The target is a CBS domain-containing protein.

Target sequence: MRSIKVRDCMTPQVITIPPTMEVVEAIRILLENDITAVPVVDENGGLVGILSETDCLQGTLMGGYFSQEGSIVGESMTRDVLTVSPYDDIITAYEHFMKAHAFRVPVIEDSALVGMLSPKDVMSAVLEFYETPTTHKAV

Starting antibody Fv, numbered sequentially along each chain: VH: EVTLKESGPALVKPTQTLTLTCTFSGFSGSVSVVPAGWIRQPPGKALEWLANIGPADQKYYNPSLKNRLTISKDTSKNQVVLTMTNMDPVDTATYYCARLSNPYIKVWGQGTMVTVSS VL: DIQMTQSPSSLSASVGDRVTITCLASEDIGNGLAWYQQKPGKAPKLLIYARNKLQSGVPSRFSGSGSGTDYTLTISSLQPEDFATYYCQQYRASSSTFGGGTKVEIK

Computed backbone of the complex, before any changes:
Amino acid sequence: MRSIKVRDCMTPQVITIPPTMEVVEAIRILLENDITAVPVVDENGGLVGILSETDCLQGTLMGGYFSQEGSIVGESMTRDVLTVSPYDDIITAYEHFMKAHAFRVPVIEDSALVGMLSPKDVMSAVLEFYETPTTHKAV
Amino acid sequence: EVTLKESGPALVKPTQTLTLTCTFSGFSGSVSVVPAGWIRQPPGKALEWLANIGPADQKYYNPSLKNRLTISKDTSKNQVVLTMTNMDPVDTATYYCARLSNPYIKVWGQGTMVTVSS
Amino acid sequence: DIQMTQSPSSLSASVGDRVTITCLASEDIGNGLAWYQQKPGKAPKLLIYARNKLQSGVPSRFSGSGSGTDYTLTISSLQPEDFATYYCQQYRASSSTFGGGTKVEIK
Repeated sequence: MRSIKVRDCMTPQVITIPPTMEVVEAIRILLENDITAVPVVDENGGLVGILSETDCLQGTLMGGYFSQEGSIVGESMTRDVLTVSPYDDIITAYEHFMKAHAFRVPVIEDSALVGMLSPKDVMSAVLEFYETPTTHKAV
Repeated sequence: EVTLKESGPALVKPTQTLTLTCTFSGFSGSVSVVPAGWIRQPPGKALEWLANIGPADQKYYNPSLKNRLTISKDTSKNQVVLTMTNMDPVDTATYYCARLSNPYIKVWGQGTMVTVSS
Repeated sequence: DIQMTQSPSSLSASVGDRVTITCLASEDIGNGLAWYQQKPGKAPKLLIYARNKLQSGVPSRFSGSGSGTDYTLTISSLQPEDFATYYCQQYRASSSTFGGGTKVEIK
């Protein structure tokens, strides 16, 4: 496969949330914007975590529902965030998804959040490759 | 389905401050949940992006206009507000509010024409 | 700011023609490109987002292509309702910019 870069298939510019937000409000954002995970940034724009659908369910059904705990994003988010570069090839990015069992990963360029990459984004790029005439493989 | 309606003055004098309000309505039209923005278009000219605001109050401004623009939300009225200071005749344009899929525009308002003249 | 150079500024075409509109970015914008259609006296309408993804309800005769700095909107068979002005928008950077527009007129 010709080198397809993360920047060629990533979702540029993403919705972010603060760690102080209530998880229920984060759920509304995920559902209304049709996204499965959202980066969590601090007041300076620094990436501090990622909140997934699974994190939201943990924070509401398992933590908050029974014990009134885990009601804010910072308590439910994943802090050890896998990231990729826009210049990484998609094979490298896919290997990171598989090793980390990640569903969406932030794309970081020079310490700045520039996008998000999901398996769906990679699948779209693969489909376009197989549906395009073979001459597009030129180096 | 979301519906957007701009409101504000049709005529503004030079140096005055313009305040435009966009009211969101319809299904899934909460300004606390979806990103919104403002774009303008001078008569017969291209579109120009002004400002975006995200669900968690992340704000982005056109850098050439940054000192003149303020974007905010009024969640109790389900509104997005744009304030533009020191208006000049070159700011005469149709002003559109937008519901974003951050930052491309998913839904446009109908626009409101603002004329700046003496 | 990322400059978007849109060409041609206008074109004349007949119903059934294949129409191609080009946007050139001053730097690599990846997937951060959208296309809009605007009819006279009306607000613009989204056609294409993320470079080549068709917005729901937009006819399949519209398609987007390109990468890096060179992007194209194609209308495979022009219909009477397609006579309008078309704009590209880059949203790769936090400062979004539009192309100058392409007016498609009846020949």

All structures and effects on binding here are a model's predictions, presumably reasonable guesses but not measurements.

The first trial, heavy-chain S28A/V34K, is predicted to leave binding about the same. A28 gives up the serine's hydrogen bond to target E32, while K34 rests against E32 as the valine does. That bond seems dispensable, and the starting sequence remains the working design.

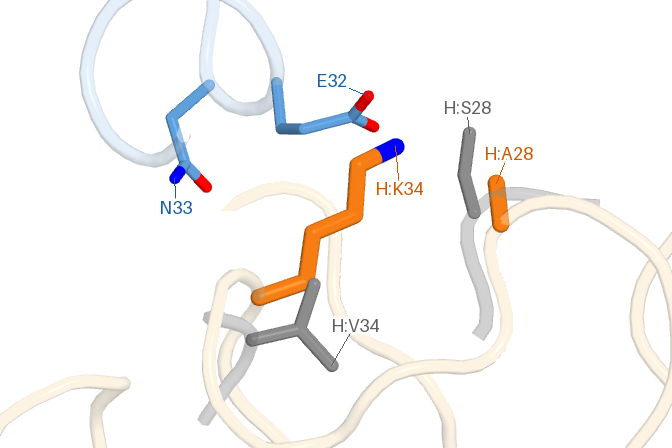
Heavy-chain S28A/V34K beside target E32 and N33, with old side chains gray, new ones orange and target residues blue. Throughout, dashed lines are the polar contacts of just the one model drawn; the text follows the consensus of the predictions, so the two can differ.

Heavy-chain P103G with light-chain Y91N has little expected effect on affinity. Without the proline ring, position 103 nearly loses touch with target Q13. Meanwhile, light-chain position 91 trades contact with target P12 for packing and a backbone hydrogen bond to Q13, so losses and gains may cancel.

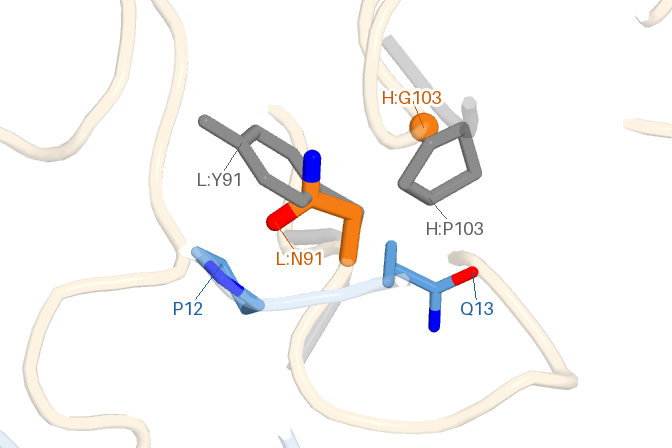
Heavy-chain P103G and light-chain Y91N near target P12 and Q13.

With heavy-chain P103A and light-chain Y91W, predicted binding again holds steady. A103 keeps contact with target Q13, and W91 lies against and hydrogen-bonds to Q13 instead of meeting P12. Both positions appear tolerant, but neither change is kept.

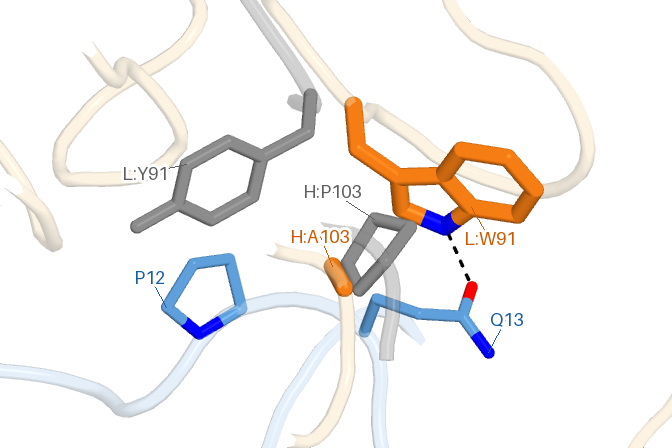
Heavy-chain P103A and light-chain Y91W near target P12 and Q13.

Heavy-chain S32T/P35A is predicted to impair binding. In the working design, S32 only grazes target E25, while P35 sits against target I15. Trimming that hydrophobic contact may be the cost, but the variant cannot be placed reliably, and either change could be responsible.

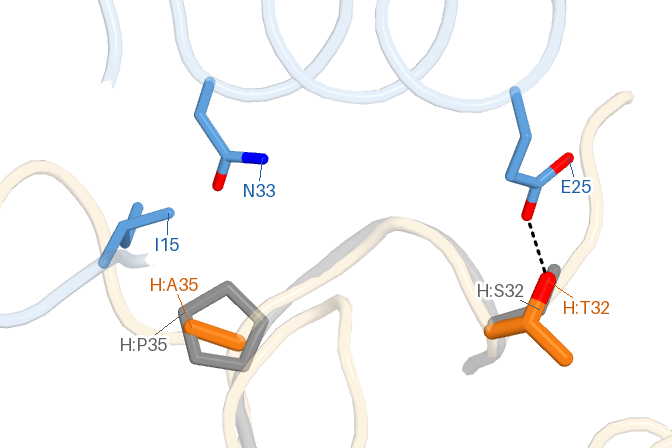
Heavy-chain S32T/P35A with target I15, E25 and N33.

Heavy-chain V33Y with light-chain G30D is expected to reduce affinity sharply. V33 nestles against helical target residues R28, I29 and E32, where a tyrosine may be too bulky. G30 hardly reaches target R7, though replacing a glycine could strain its loop. No dependable pose emerges to test either idea.

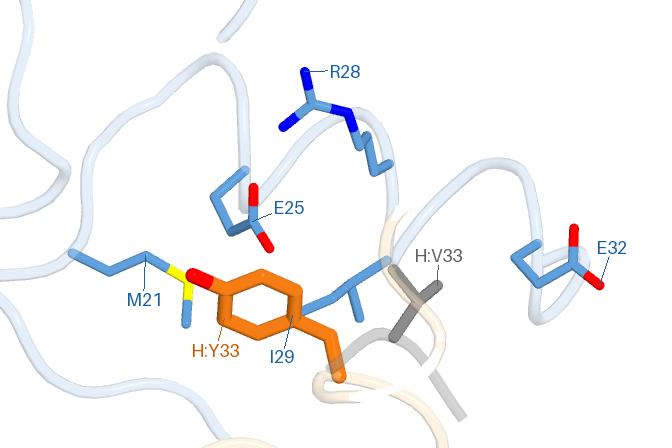
Heavy-chain V33Y, laid onto the working design's pose, among target R28, I29 and E32.

Heavy-chain V34I/R99F is predicted to impair binding severely, and its pose is uncertain. Both original residues meet target E32, V34 by packing and R99 through a salt bridge. Phenylalanine cannot pair with a carboxylate, which makes it a likelier cause than the conservative isoleucine.

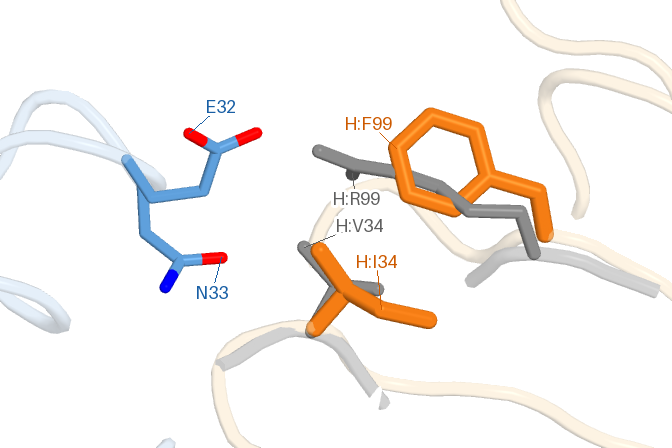
Heavy-chain V34I/R99F beside target E32 and N33.

Heavy-chain Q58E with light-chain S94T leaves expected affinity essentially unchanged and is not adopted. Glutamate reproduces the glutamine's hydrogen bonds to the side chain and backbone of target T16, and position 94 stays at the fringe of target Q13.

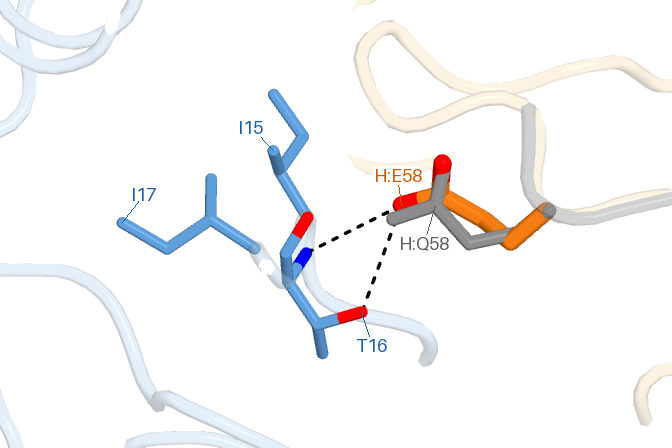
Heavy-chain Q58E with target I15, T16 and I17.

Pairing heavy-chain P55V with light-chain G30F is predicted to impair binding. P55 lies against target I15 and I29, a hydrophobic patch that should also suit valine. A large ring replacing glycine near target R7 is the more drastic change, but without a trustworthy pose the cause stays open.

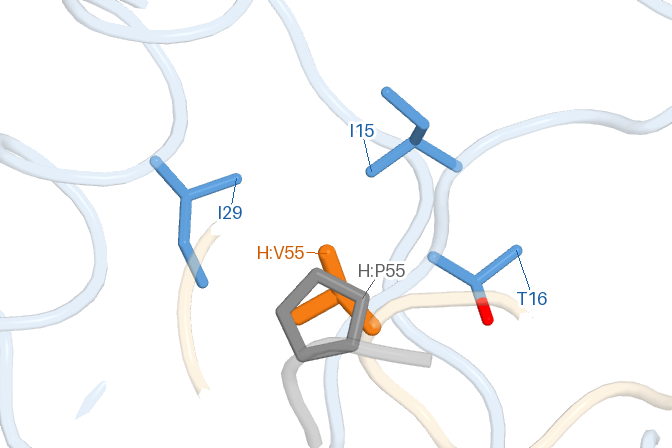
Heavy-chain P55V with target I15, T16 and I29.

Expected affinity is greatly reduced by heavy-chain V33Q/P55F. The original residues are compact and nonpolar, and both touch target I29. A polar glutamine and a bulky phenylalanine may fit that shared surface poorly, although the variant's placement is unresolved.

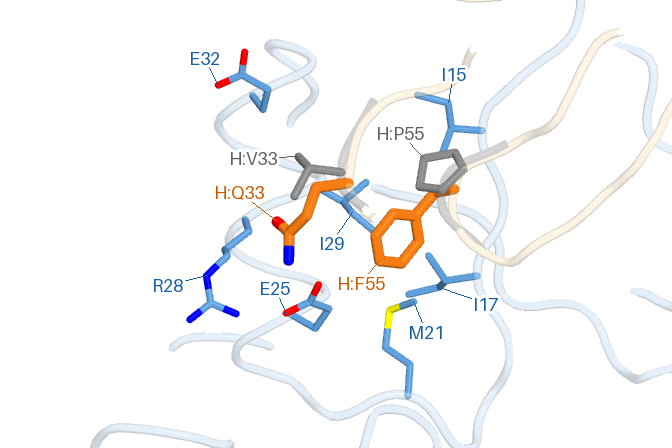
Heavy-chain V33Q/P55F, laid onto the working design's pose, near target I15, R28, I29 and E32.

Heavy-chain P55V with light-chain N52R is predicted to improve binding greatly and becomes the working design. V55 preserves the packing against target I15 and I29. Where N52 offers only a hydrogen bond to target E128, the longer, positive R52 lies along E128, forms a salt bridge with it and hydrogen-bonds to target S124. Elsewhere, heavy-chain N102 and light-chain N31 and R92 gain hydrogen bonds to target I15, C9 and Q13, respectively. The contacts point toward R52, though the trial does not isolate it. Since V55 is acceptable here, G30F probably explains the earlier setback.

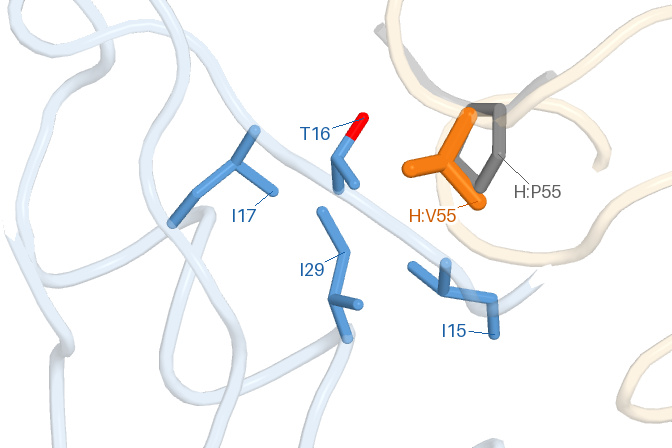
Heavy-chain P55V with target I15, T16, I17 and I29.

Light-chain R51F/S94R is expected to reduce affinity. F51 still touches target E128 but loses the salt bridge, and R94, like the serine, scarcely meets target Q13. Hydrogen bonds to Q13 appear elsewhere, while others to target I15 and S124 disappear. The lost charge pairing plausibly matters most.

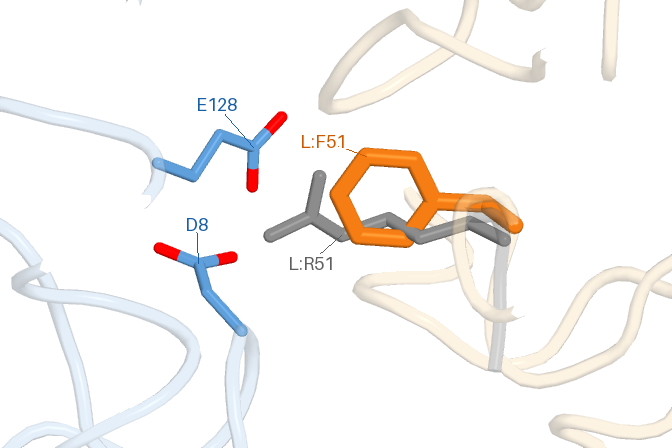
Light-chain R51F with target D8 and E128.

Heavy-chain N102D with light-chain N31D is predicted to impair binding drastically and yields no reliable pose. Both asparagines hydrogen-bond to the target's backbone, N102 at I15 and N31 at C9 and M10. Aspartate has a similar shape but lacks the amide donor, and at position 31 it would put negative charge beside target D8.

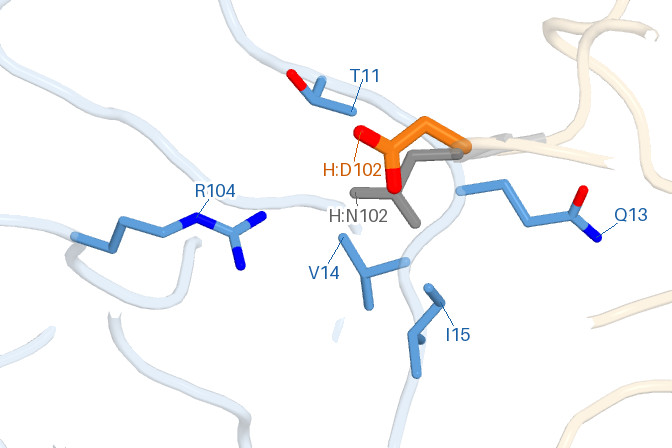
Heavy-chain N102D near target T11, Q13, V14 and I15.

Combining heavy-chain Q58E with light-chain A93S reduces expected affinity. S93 gains a backbone hydrogen bond to target Q13, but this time E58 loses the bonds to target T16, and heavy-chain N102 loses its bond to target I15. Given the earlier neutral trial, glutamate's fit may depend on the surrounding sequence.

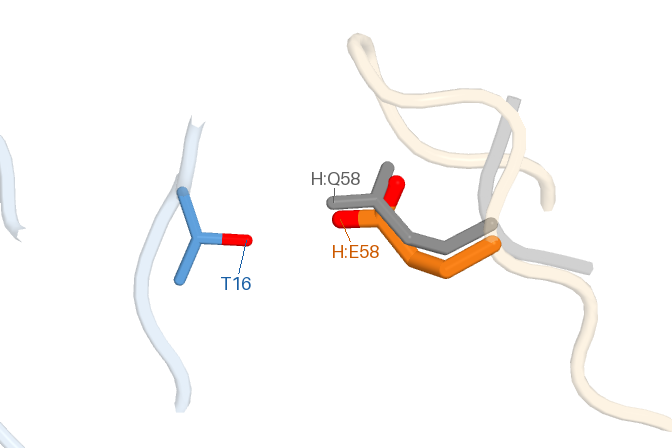
Heavy-chain Q58E beside target T16.

Light-chain R92Y/S94N is expected to enhance affinity and is carried forward. R92, initially paired with target E109, by now offers just a backbone hydrogen bond to target Q13. Y92 keeps that bond, adds one to target R7 and lays its ring against M10 and P12. N94 remains marginal to Q13, so the tyrosine's mix of packing and polarity is the likelier contributor.

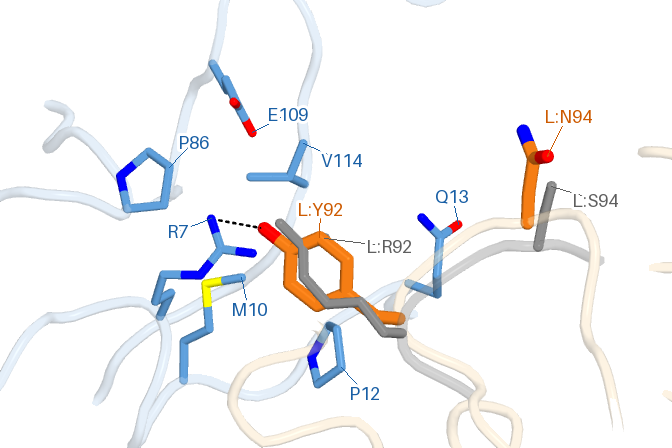
Light-chain R92Y/S94N with target R7, M10, P12, Q13 and E109.

Heavy-chain P103G with light-chain R52W is predicted to improve binding, and both changes join the working design. W52 gives up the salt bridge to target E128 and the hydrogen bonds to S124, but covers both residues and hydrogen-bonds to E128. This suggests that reach and surface can stand in for charge here. G103 largely withdraws from target Q13, while heavy-chain N102 shifts its hydrogen bond from target I15 to Q13. Light-chain A93 also bonds to Q13, and Y92 leaves target P12. P103G appears earlier in a neutral pair, which hints at the tryptophan as the cause without proving it.

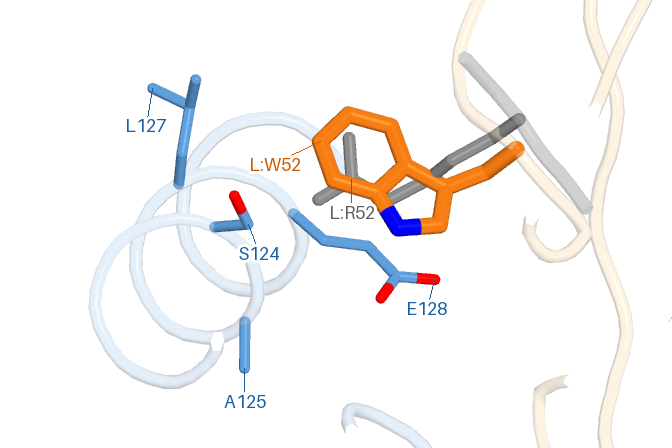
Light-chain R52W with target S124, A125, L127 and E128.

The best design overall carries heavy-chain P55V/P103G and light-chain N52W/R92Y/S94N. It is predicted to bind far better than the start, with a confidently modelled interface.

Final sequence: VH: EVTLKESGPALVKPTQTLTLTCTFSGFSGSVSVVPAGWIRQPPGKALEWLANIGVADQKYYNPSLKNRLTISKDTSKNQVVLTMTNMDPVDTATYYCARLSNGYIKVWGQGTMVTVSS VL: DIQMTQSPSSLSASVGDRVTITCLASEDIGNGLAWYQQKPGKAPKLLIYARWKLQSGVPSRFSGSGSGTDYTLTISSLQPEDFATYYCQQYYANSSTFGGGTKVEIK

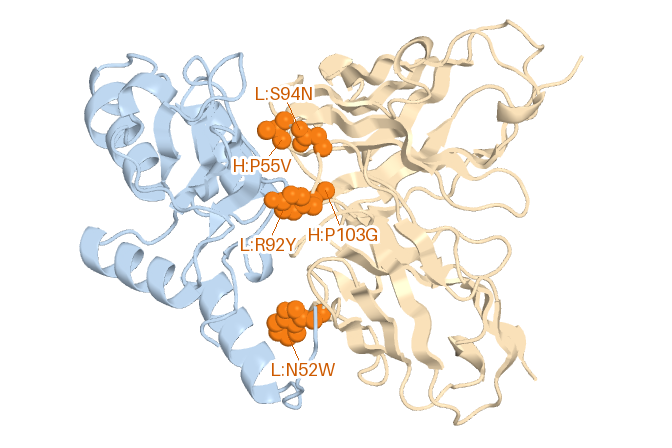
The final complex, with the target pale blue, the binder pale orange and side chains that differ from the start as orange spheres.

Against this target, the predictions favor compact nonpolar residues at heavy-chain 33 and 55, on the patch around target I15 and I29. They favor arginines at heavy-chain 99 and light-chain 51, facing the acidic target residues E32 and E128, although R99 ends up bonding to the E32 backbone. Along the target stretch from C9 to T16, neutral amides are preferred at heavy-chain 58 and 102 and light-chain 31. Aromatic side chains that can also hydrogen-bond suit light-chain 52, against target S124 and E128, and light-chain 92, against target R7 and M10. Heavy-chain 28 and 103 and light-chain 91 seem more permissive.

Because every trial pairs changes, these preferences are inferences. With that caution, the predictions argue against aspartate in place of the backbone-binding asparagines, phenylalanine in place of the two arginines, large side chains at heavy-chain 33 and 55, and replacing heavy-chain P35 or light-chain G30.